The target, a DUF1492 domain-containing protein, is modelled with the sequence: MTAKEYLREIRILDKRIDQKQREFDTLKRGRTYVGGMDYSQERVQTSAGQGFVGLSDKLVDMQREINEDIDRFNDIRHARINQIQQLSRIEYMDILFRRYVQYQSFETIASEMQYSYNYVCNLHGEALREFENKFLSNHKIFFENHDIMVS

The starting design is a 94-residue minibinder: GSPQARRLRRLADRFERRARRAKERGEPRLARLVINLLRTALGLPPIDESGELLEPPTPAVLENRLDDLRDHVANEPVSPEARALAEAIFRAAQ

A model of the two together, with the target as the first chain:
């Protein structure tokens, strides 16, 4: 797994939670998809009982799932922020945090750090290489010994 | 001249018309990003907002432009046409 793929997982998890939260909110309002036309029928149905009971059970299950996803997301996010904070240069920490934790575009990163776009792209690549070497690729240390043997 | 070059030119022309319509619908950042990715695929230099030529992208810049397109399409509302075109760009970049 590359450093880029690893760090992009933060946003993927965040988006999954947002999607589940929106689905939950739609169901809680009693809205059903009938071409998007008439949620007033749902108000009548909720007073009638049985469809309302089935919906309540679904909402309870969804809330539990969302809470579990939030807990996992926070643990993953915290662990990866701690890894970013172990990089050798403040610029590396700043770029990776802005990109993968704050979801900034590279244009926004360059503007706010007051660097050229090309320089940000170079620093980003350097930061990812260090991150991968420190946290994702223990075999690179082993292959340093292999390169000595080949020469 | 080659059949691949003619197909790519037709794709770029179709995209430029769609980018103009996307700009009218308030997607100017996406349109600019996609126009410059298509120009790069055709071997043309990217352009700024006024149409002036910019330096050709380095591989690192190109990769980051593709990542910005991927993130935009995945995380923001985009028209079905813009999504289809972005997916075509991703396939061409592989």
């Amino acid at each position: 797994m590359t450093a880029k793929e690893y760090l992009r997982e933060i946003r993927i998890l965040d988006k999954r939670i947002d999607q589940k939260q929106r689905e939950f909110d739609t169901l809680k309002r009693g809205r059903t998809y009938v071409g998007g036309m008439d949620y007033s029928q749902e108000r009548v149905q909720t007073s009638a009982g049985q469809g309302f009971v089935g919906l309540s059970d679904k909402l309870v299950d969804m809330q539990r799932e969302i809470n579990e996803d939030i807990d996992r997301f926070n643990d993953i996010r915290h662990a990866r922020i701690n890894q970013i904070q172990q990089l050798s240069r403040i610029e590396y920490m700043d770029i990776l945090f802005r990109r993968y934790v704050q979801y900034q575009s590279f244009e926004t990163i360059a503007s706010e750090m007051q660097y050229s776009y090309n320089y940000v792209c170079n620093l980003h690549g350097e930061a990812l290489r260090e991150f991968e070497n420190k946290f994702l690729s223990n075999h690179k240390i082993f292959f340093e010994n292999h390169d000595i043997m080949v020469s | 001249g080659s059949p691949q070059a003619r197909r790519l030119r037709r794709l770029a022309d179709r995209f430029e018309r769609r980018a103009r319509r996307a700009k009218e619908r308030g997607e100017p950042r996406l349109a600019r990003l996609v126009i410059n990715l298509l120009r790069t695929a055709l071997g043309l230099p990217p352009i700024d907002e006024s149409g002036e030529l910019l330096e050709p992208p380095t591989p690192a810049v190109l990769e980051n432009r593709l990542d910005d397109l991927r993130d935009h399409v995945a995380n923001e509302p985009v028209s079905p046409e813009a999504r289809a075109l972005a997916e075509a760009i991703f396939r061409a970049a592989q």

The site is largely helical, with a basic patch (target Lys4, Arg8, Arg11 and Arg99) beside a less polar surface (target Phe106, Tyr117 and Cys121) that is bordered by the acidic Glu107. The binder's third helix lies across both regions. All structures and outcomes described here are computed, each effect being judged from a predicted interface rather than from an experiment.

The first variant, R65G+D68Y, alters the third helix, where binder Arg65 pairs with target Glu107 and rests on Tyr117. Binder Asp68 forms a salt bridge with target Arg99, contacts Ser105 and hydrogen-bonds to the Phe106 backbone. The variant comes out far behind the starting design in the prediction and cannot be placed reliably on the target. Glycine offers no side chain and tyrosine no charge, so either mutation could be responsible.

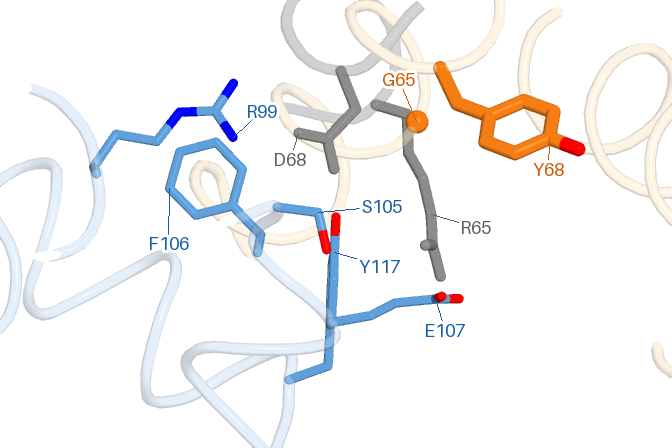
R65G+D68Y laid onto the earlier pose near target Arg99, Phe106, Glu107 and Tyr117, with old side chains in gray, new ones in orange and target residues in blue. Only one of the repeated predictions is pictured each time, with dashes for its possible hydrogen bonds; the text goes by what most predictions agree on, which may be fewer bonds.

In A60R+A74K, long basic side chains replace binder Ala60 and Ala74, which only graze target Cys121 and Lys15, respectively. The predicted loss is large, and no dependable binding mode emerges. Arginine may crowd the surface, while lysine would bring positive charge toward an already basic region.

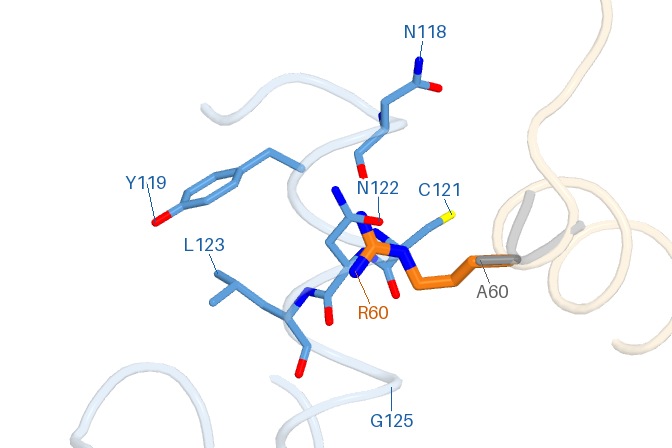
A60R overlaid on the earlier pose, beside target Asn118, Cys121 and Asn122.

E63Y+D68L removes the carboxylates that pair binder Glu63 with target Lys4 and binder Asp68 with target Arg99. It is predicted to be severely damaging, leaving the binder's position uncertain. Leucine, like tyrosine, cannot reproduce the compact, charged contacts of Asp68, although neither replacement is tested alone.

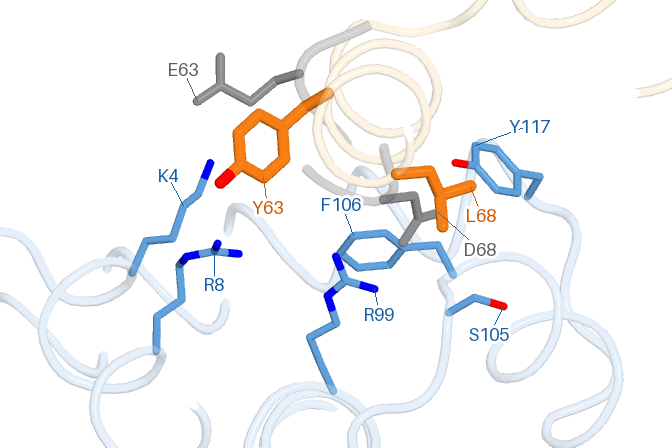
E63Y+D68L superposed on the earlier pose, with target Lys4, Arg99, Ser105 and Phe106.

Binder Asp67 lies against target Lys4 in a salt bridge, whereas binder Arg70 just reaches target Arg8. Mutating both, in D67N+R70G, gives a large predicted loss and no well-defined complex. Asparagine gives up the negative charge, and glycine may destabilize the helix that carries the interface.

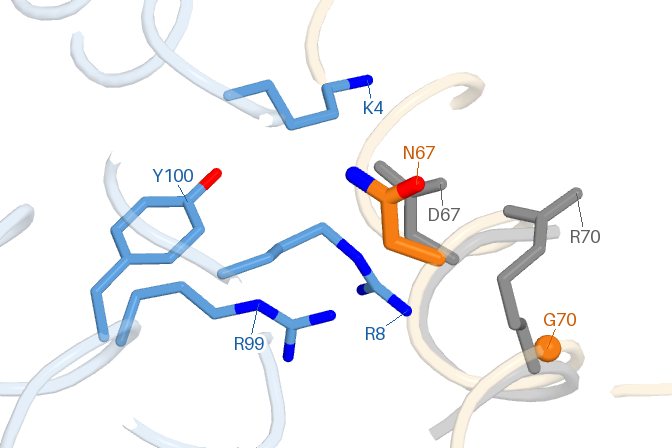
D67N+R70G on the earlier pose, near target Lys4, Arg8 and Arg99.

N64I+N75Q replaces binder Asn64, which contacts target Phe106 and Cys121 and hydrogen-bonds to His124, and binder Asn75, which leans on target Arg11. This variant falls far behind in the prediction, with too uncertain a placement to assign contacts. The branched, nonpolar isoleucine may fit poorly at position 64, though glutamine could also contribute.

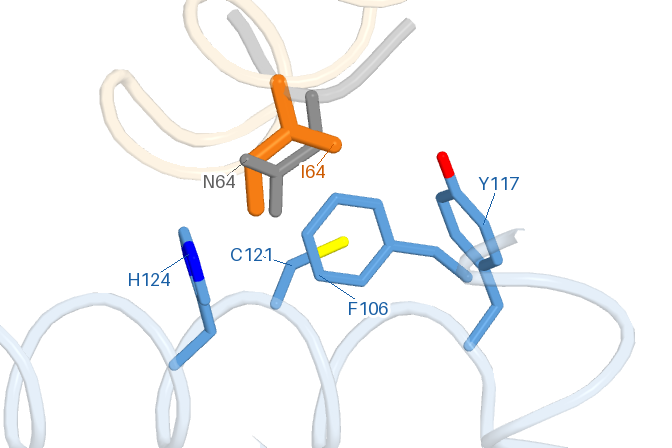
N64I among target Phe106, Tyr117, Cys121 and His124.

N64L+D71Q changes binder Asn64 again, together with Asp71, the salt-bridge partner of target Arg8 and Arg99. A heavy predicted loss follows, and the docking is unresolved. Leucine's side chain cannot hydrogen-bond, and neutral glutamine is probably a poor substitute for a carboxylate between arginines.

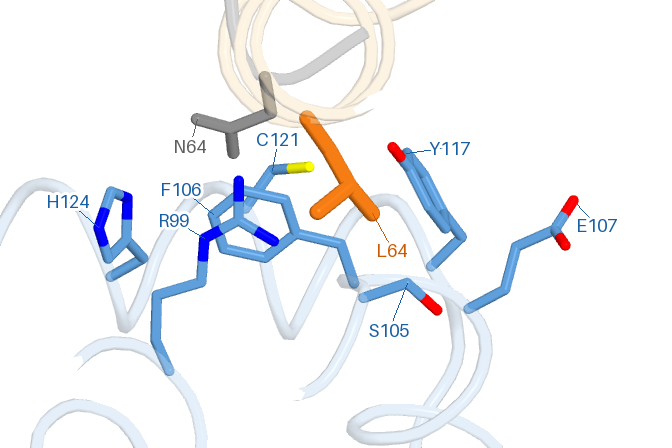
N64L laid onto the earlier pose, facing target Phe106, Cys121 and His124.

R65Y+N75E exchanges binder Arg65, which meets target Glu107 and Tyr117, for an aromatic residue, and binder Asn75, next to target Arg11, for an acid. It comes out behind in the prediction. Binder Tyr65 still rests on target Tyr117 but loses the link to Glu107, which binder Arg32 takes up, while binder Glu75 and Asp71 both pair with target Arg11. Binder Asn64 also loses its hydrogen bond to target His124. The new salt bridges apparently do not offset what is given up.

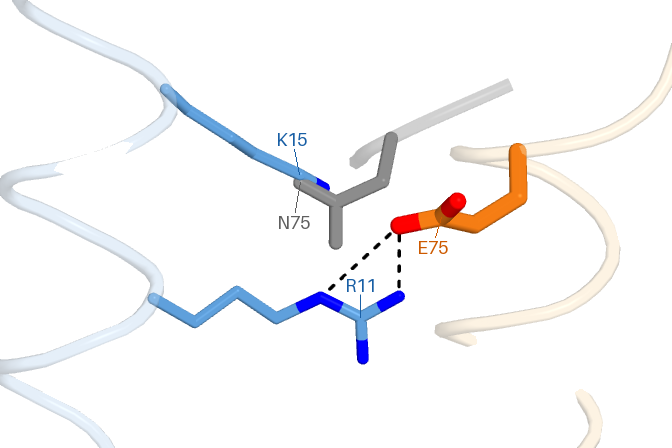
N75E beside target Arg11 and Lys15.

In N64L+D71E, leucine again replaces binder Asn64 near target His124, while binder Asp71, facing target Arg8 and Arg99, is lengthened but stays acidic. The result is a predicted loss, without a trustworthy model of the complex. The loss is smaller than for N64L+D71Q, however, and since the two differ only at position 71, negative charge there appears to help.

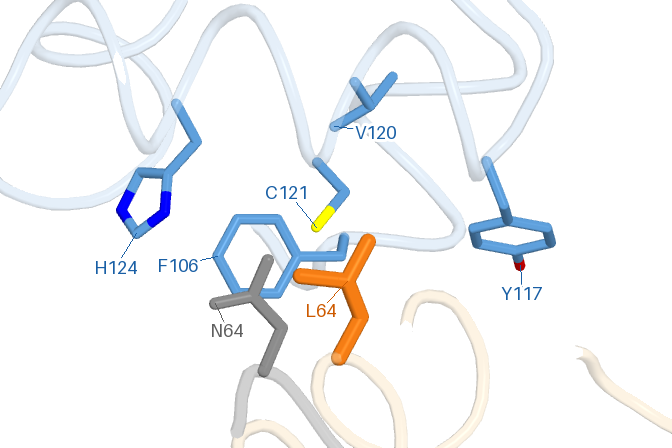
N64L with target Phe106, Tyr117, Val120, Cys121 and His124.

D13P+D48N involves binder Asp13 in the first helix and Asp48 in a loop, neither in consistent contact with the target. The variant comes out ahead in the prediction and replaces the starting design as the running best. The new residues also stay off the interface. Elsewhere, binder Arg32 gains a salt bridge to target Glu107, while binder Asn64 loses its hydrogen bond to target His124 and binder Asp67 its packing against target Lys4. Proline might shift the first helix, but the contacts do not explain the gain.

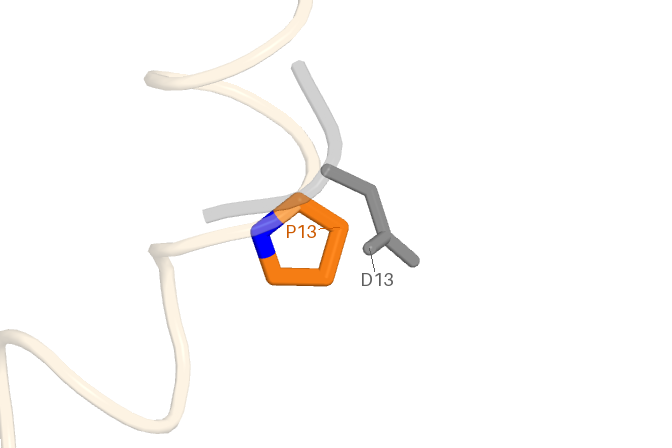
D13P with the old binder laid onto the new pose and no target residue close enough to draw.

R18L+E27D likewise alters a first-helix residue and a loop residue of the binder that have no lasting target partner. It yields a predicted gain, and both mutations join the running best. Neither engages the target, and binder Arg65 even loses its salt bridge to target Glu107, so any benefit is presumably indirect.

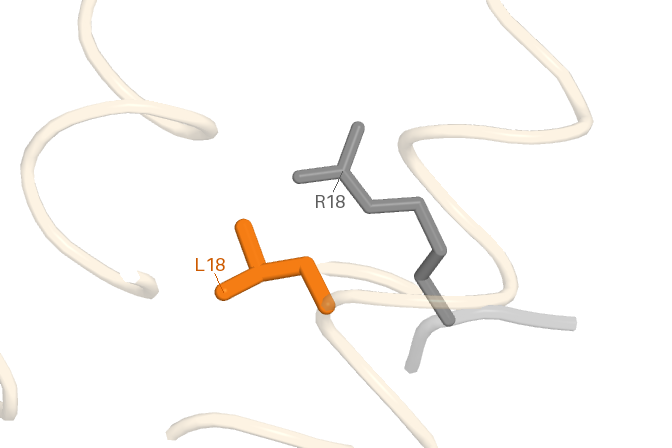
R18L, with no target residue within drawing range.

In the running best, binder Asp67 pairs with target Lys4, and the backbone of binder Ala74 hydrogen-bonds to target Lys15. D67L+A74E is predicted to be damaging. Binder Leu67 merely rests against target Lys4, although binder Glu74 pairs with target Arg8, binder Asn75 bonds to target Lys15, and binder Arg65 recovers its salt bridge. An acid may thus be worth more at position 67 than at 74.

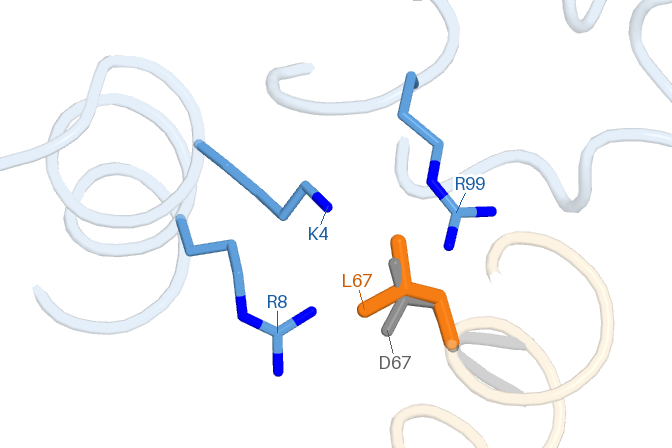
D67L near target Lys4, Arg8 and Arg99.

D67G+D71V removes binder aspartates that together engage target Lys4, Arg8 and Arg99. The prediction puts it far behind the running best and finds no convincing placement. Every variant that neutralizes either aspartate fares worse, which suggests that the basic patch needs their countercharge.

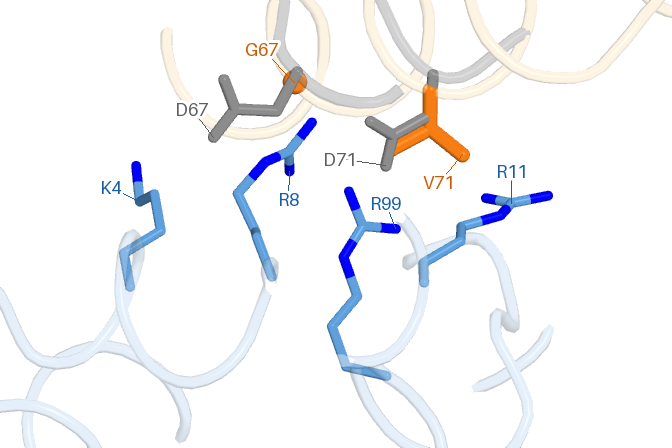
D67G+D71V overlaid on the earlier pose, with target Lys4, Arg8, Arg11 and Arg99.

E55A+E63R changes binder Glu55, a loop residue that hydrogen-bonds to target Ser116 and contacts Asn118, and binder Glu63, now only brushing target Lys4. The predicted loss is large, and the arrangement of the chains becomes doubtful. Alanine may release the loop from the target, arginine may be repelled by its basic patch, or both.

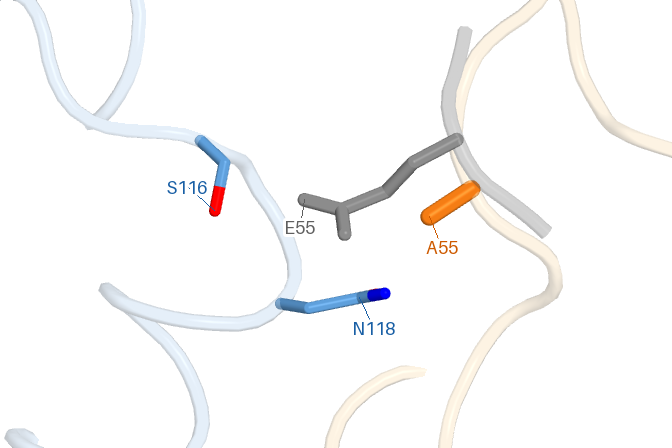
E55A superposed on the earlier pose, beside target Ser116 and Asn118.

N36Y+A74I enlarges binder Asn36, a second-helix residue without a regular target contact, and Ala74, whose backbone bonds to target Lys15. It is predicted to be strongly damaging. Binder Tyr36 finds no steady partner, and Ile74 only skims target Arg8 and Lys15. The binder loop at Glu55 and Pro56 loses its contacts with target Ser116 and Asn118, and binder Arg70 approaches the like-charged target Arg8, as though the added bulk shifts the whole binder.

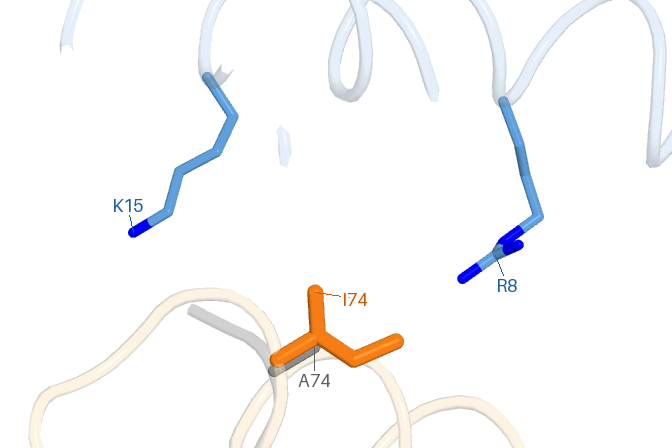
A74I next to target Arg8 and Lys15.

V61T+N64H concerns binder Val61, which sits on target Tyr117, Asn118 and Cys121, and binder Asn64, against target Phe106 and Cys121. It brings a predicted gain and becomes the running best. Binder Thr61 keeps the valine's contacts, while His64 retains the asparagine's, adds packing against target His124, and hydrogen-bonds to both His124 and the Cys121 backbone. Binder Arg65 pairs with target Glu107 again. A polar ring plausibly combines shape fit with hydrogen bonding here, although its effect cannot be separated from the threonine's.

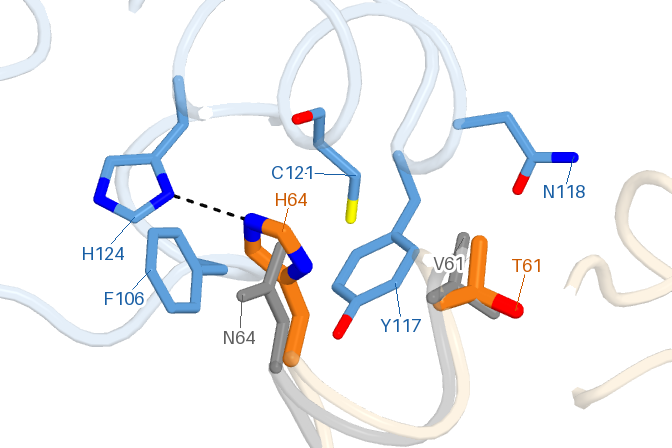
V61T+N64H against target Phe106, Tyr117, Asn118, Cys121 and His124.

R7E+H64F reverses the charge of binder Arg7, off the interface, and replaces the binder histidine bonded to target Cys121 and His124. It comes out far behind in the prediction. Binder Glu7 makes no steady contact, and Phe64 touches target Phe106, Tyr117, Cys121 and His124 without hydrogen bonds, while binder Thr61 loses contact with target Cys121. Aromatic packing alone seems insufficient, though an indirect effect of Glu7 remains possible.

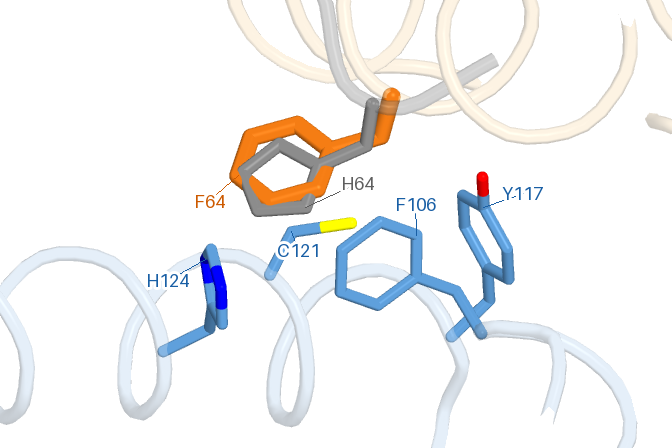
H64F among target Phe106, Tyr117, Cys121 and His124.

The best design overall carries D13P+R18L+E27D+D48N+V61T+N64H and comes out far ahead of the start in the prediction, with a confidently modelled interface. Its sequence is: GSPQARRLRRLAPRFERLARRAKERGDPRLARLVINLLRTALGLPPINESGELLEPPTPATLEHRLDDLRDHVANEPVSPEARALAEAIFRAAQ

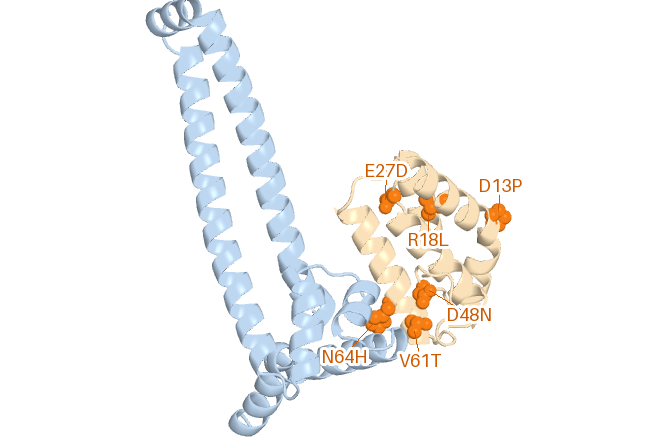
The final complex, with the target in pale blue, the binder in pale orange and side chains that differ from the start as orange spheres.

The predictions favor a binder whose third helix presents acids at positions 67, 68 and 71 to target Lys4, Arg8 and Arg99, with binder Asp68 also reaching the target's Phe106 backbone. Around target Cys121, they favor a compact residue such as threonine at binder position 61 together with histidine at 64, which both packs and hydrogen-bonds. In the best model, binder Arg32, Asn36 and Arg65 meet target Glu107, and the binder loop at Glu55 and Pro56 holds target Asn118. Because mutations come in pairs, the cautions are inferences: avoid neutralizing the central aspartates, placing purely nonpolar side chains at 64, enlarging the alanines at 60 and 74, introducing glycine into the third helix, or adding positive charge opposite the basic patch.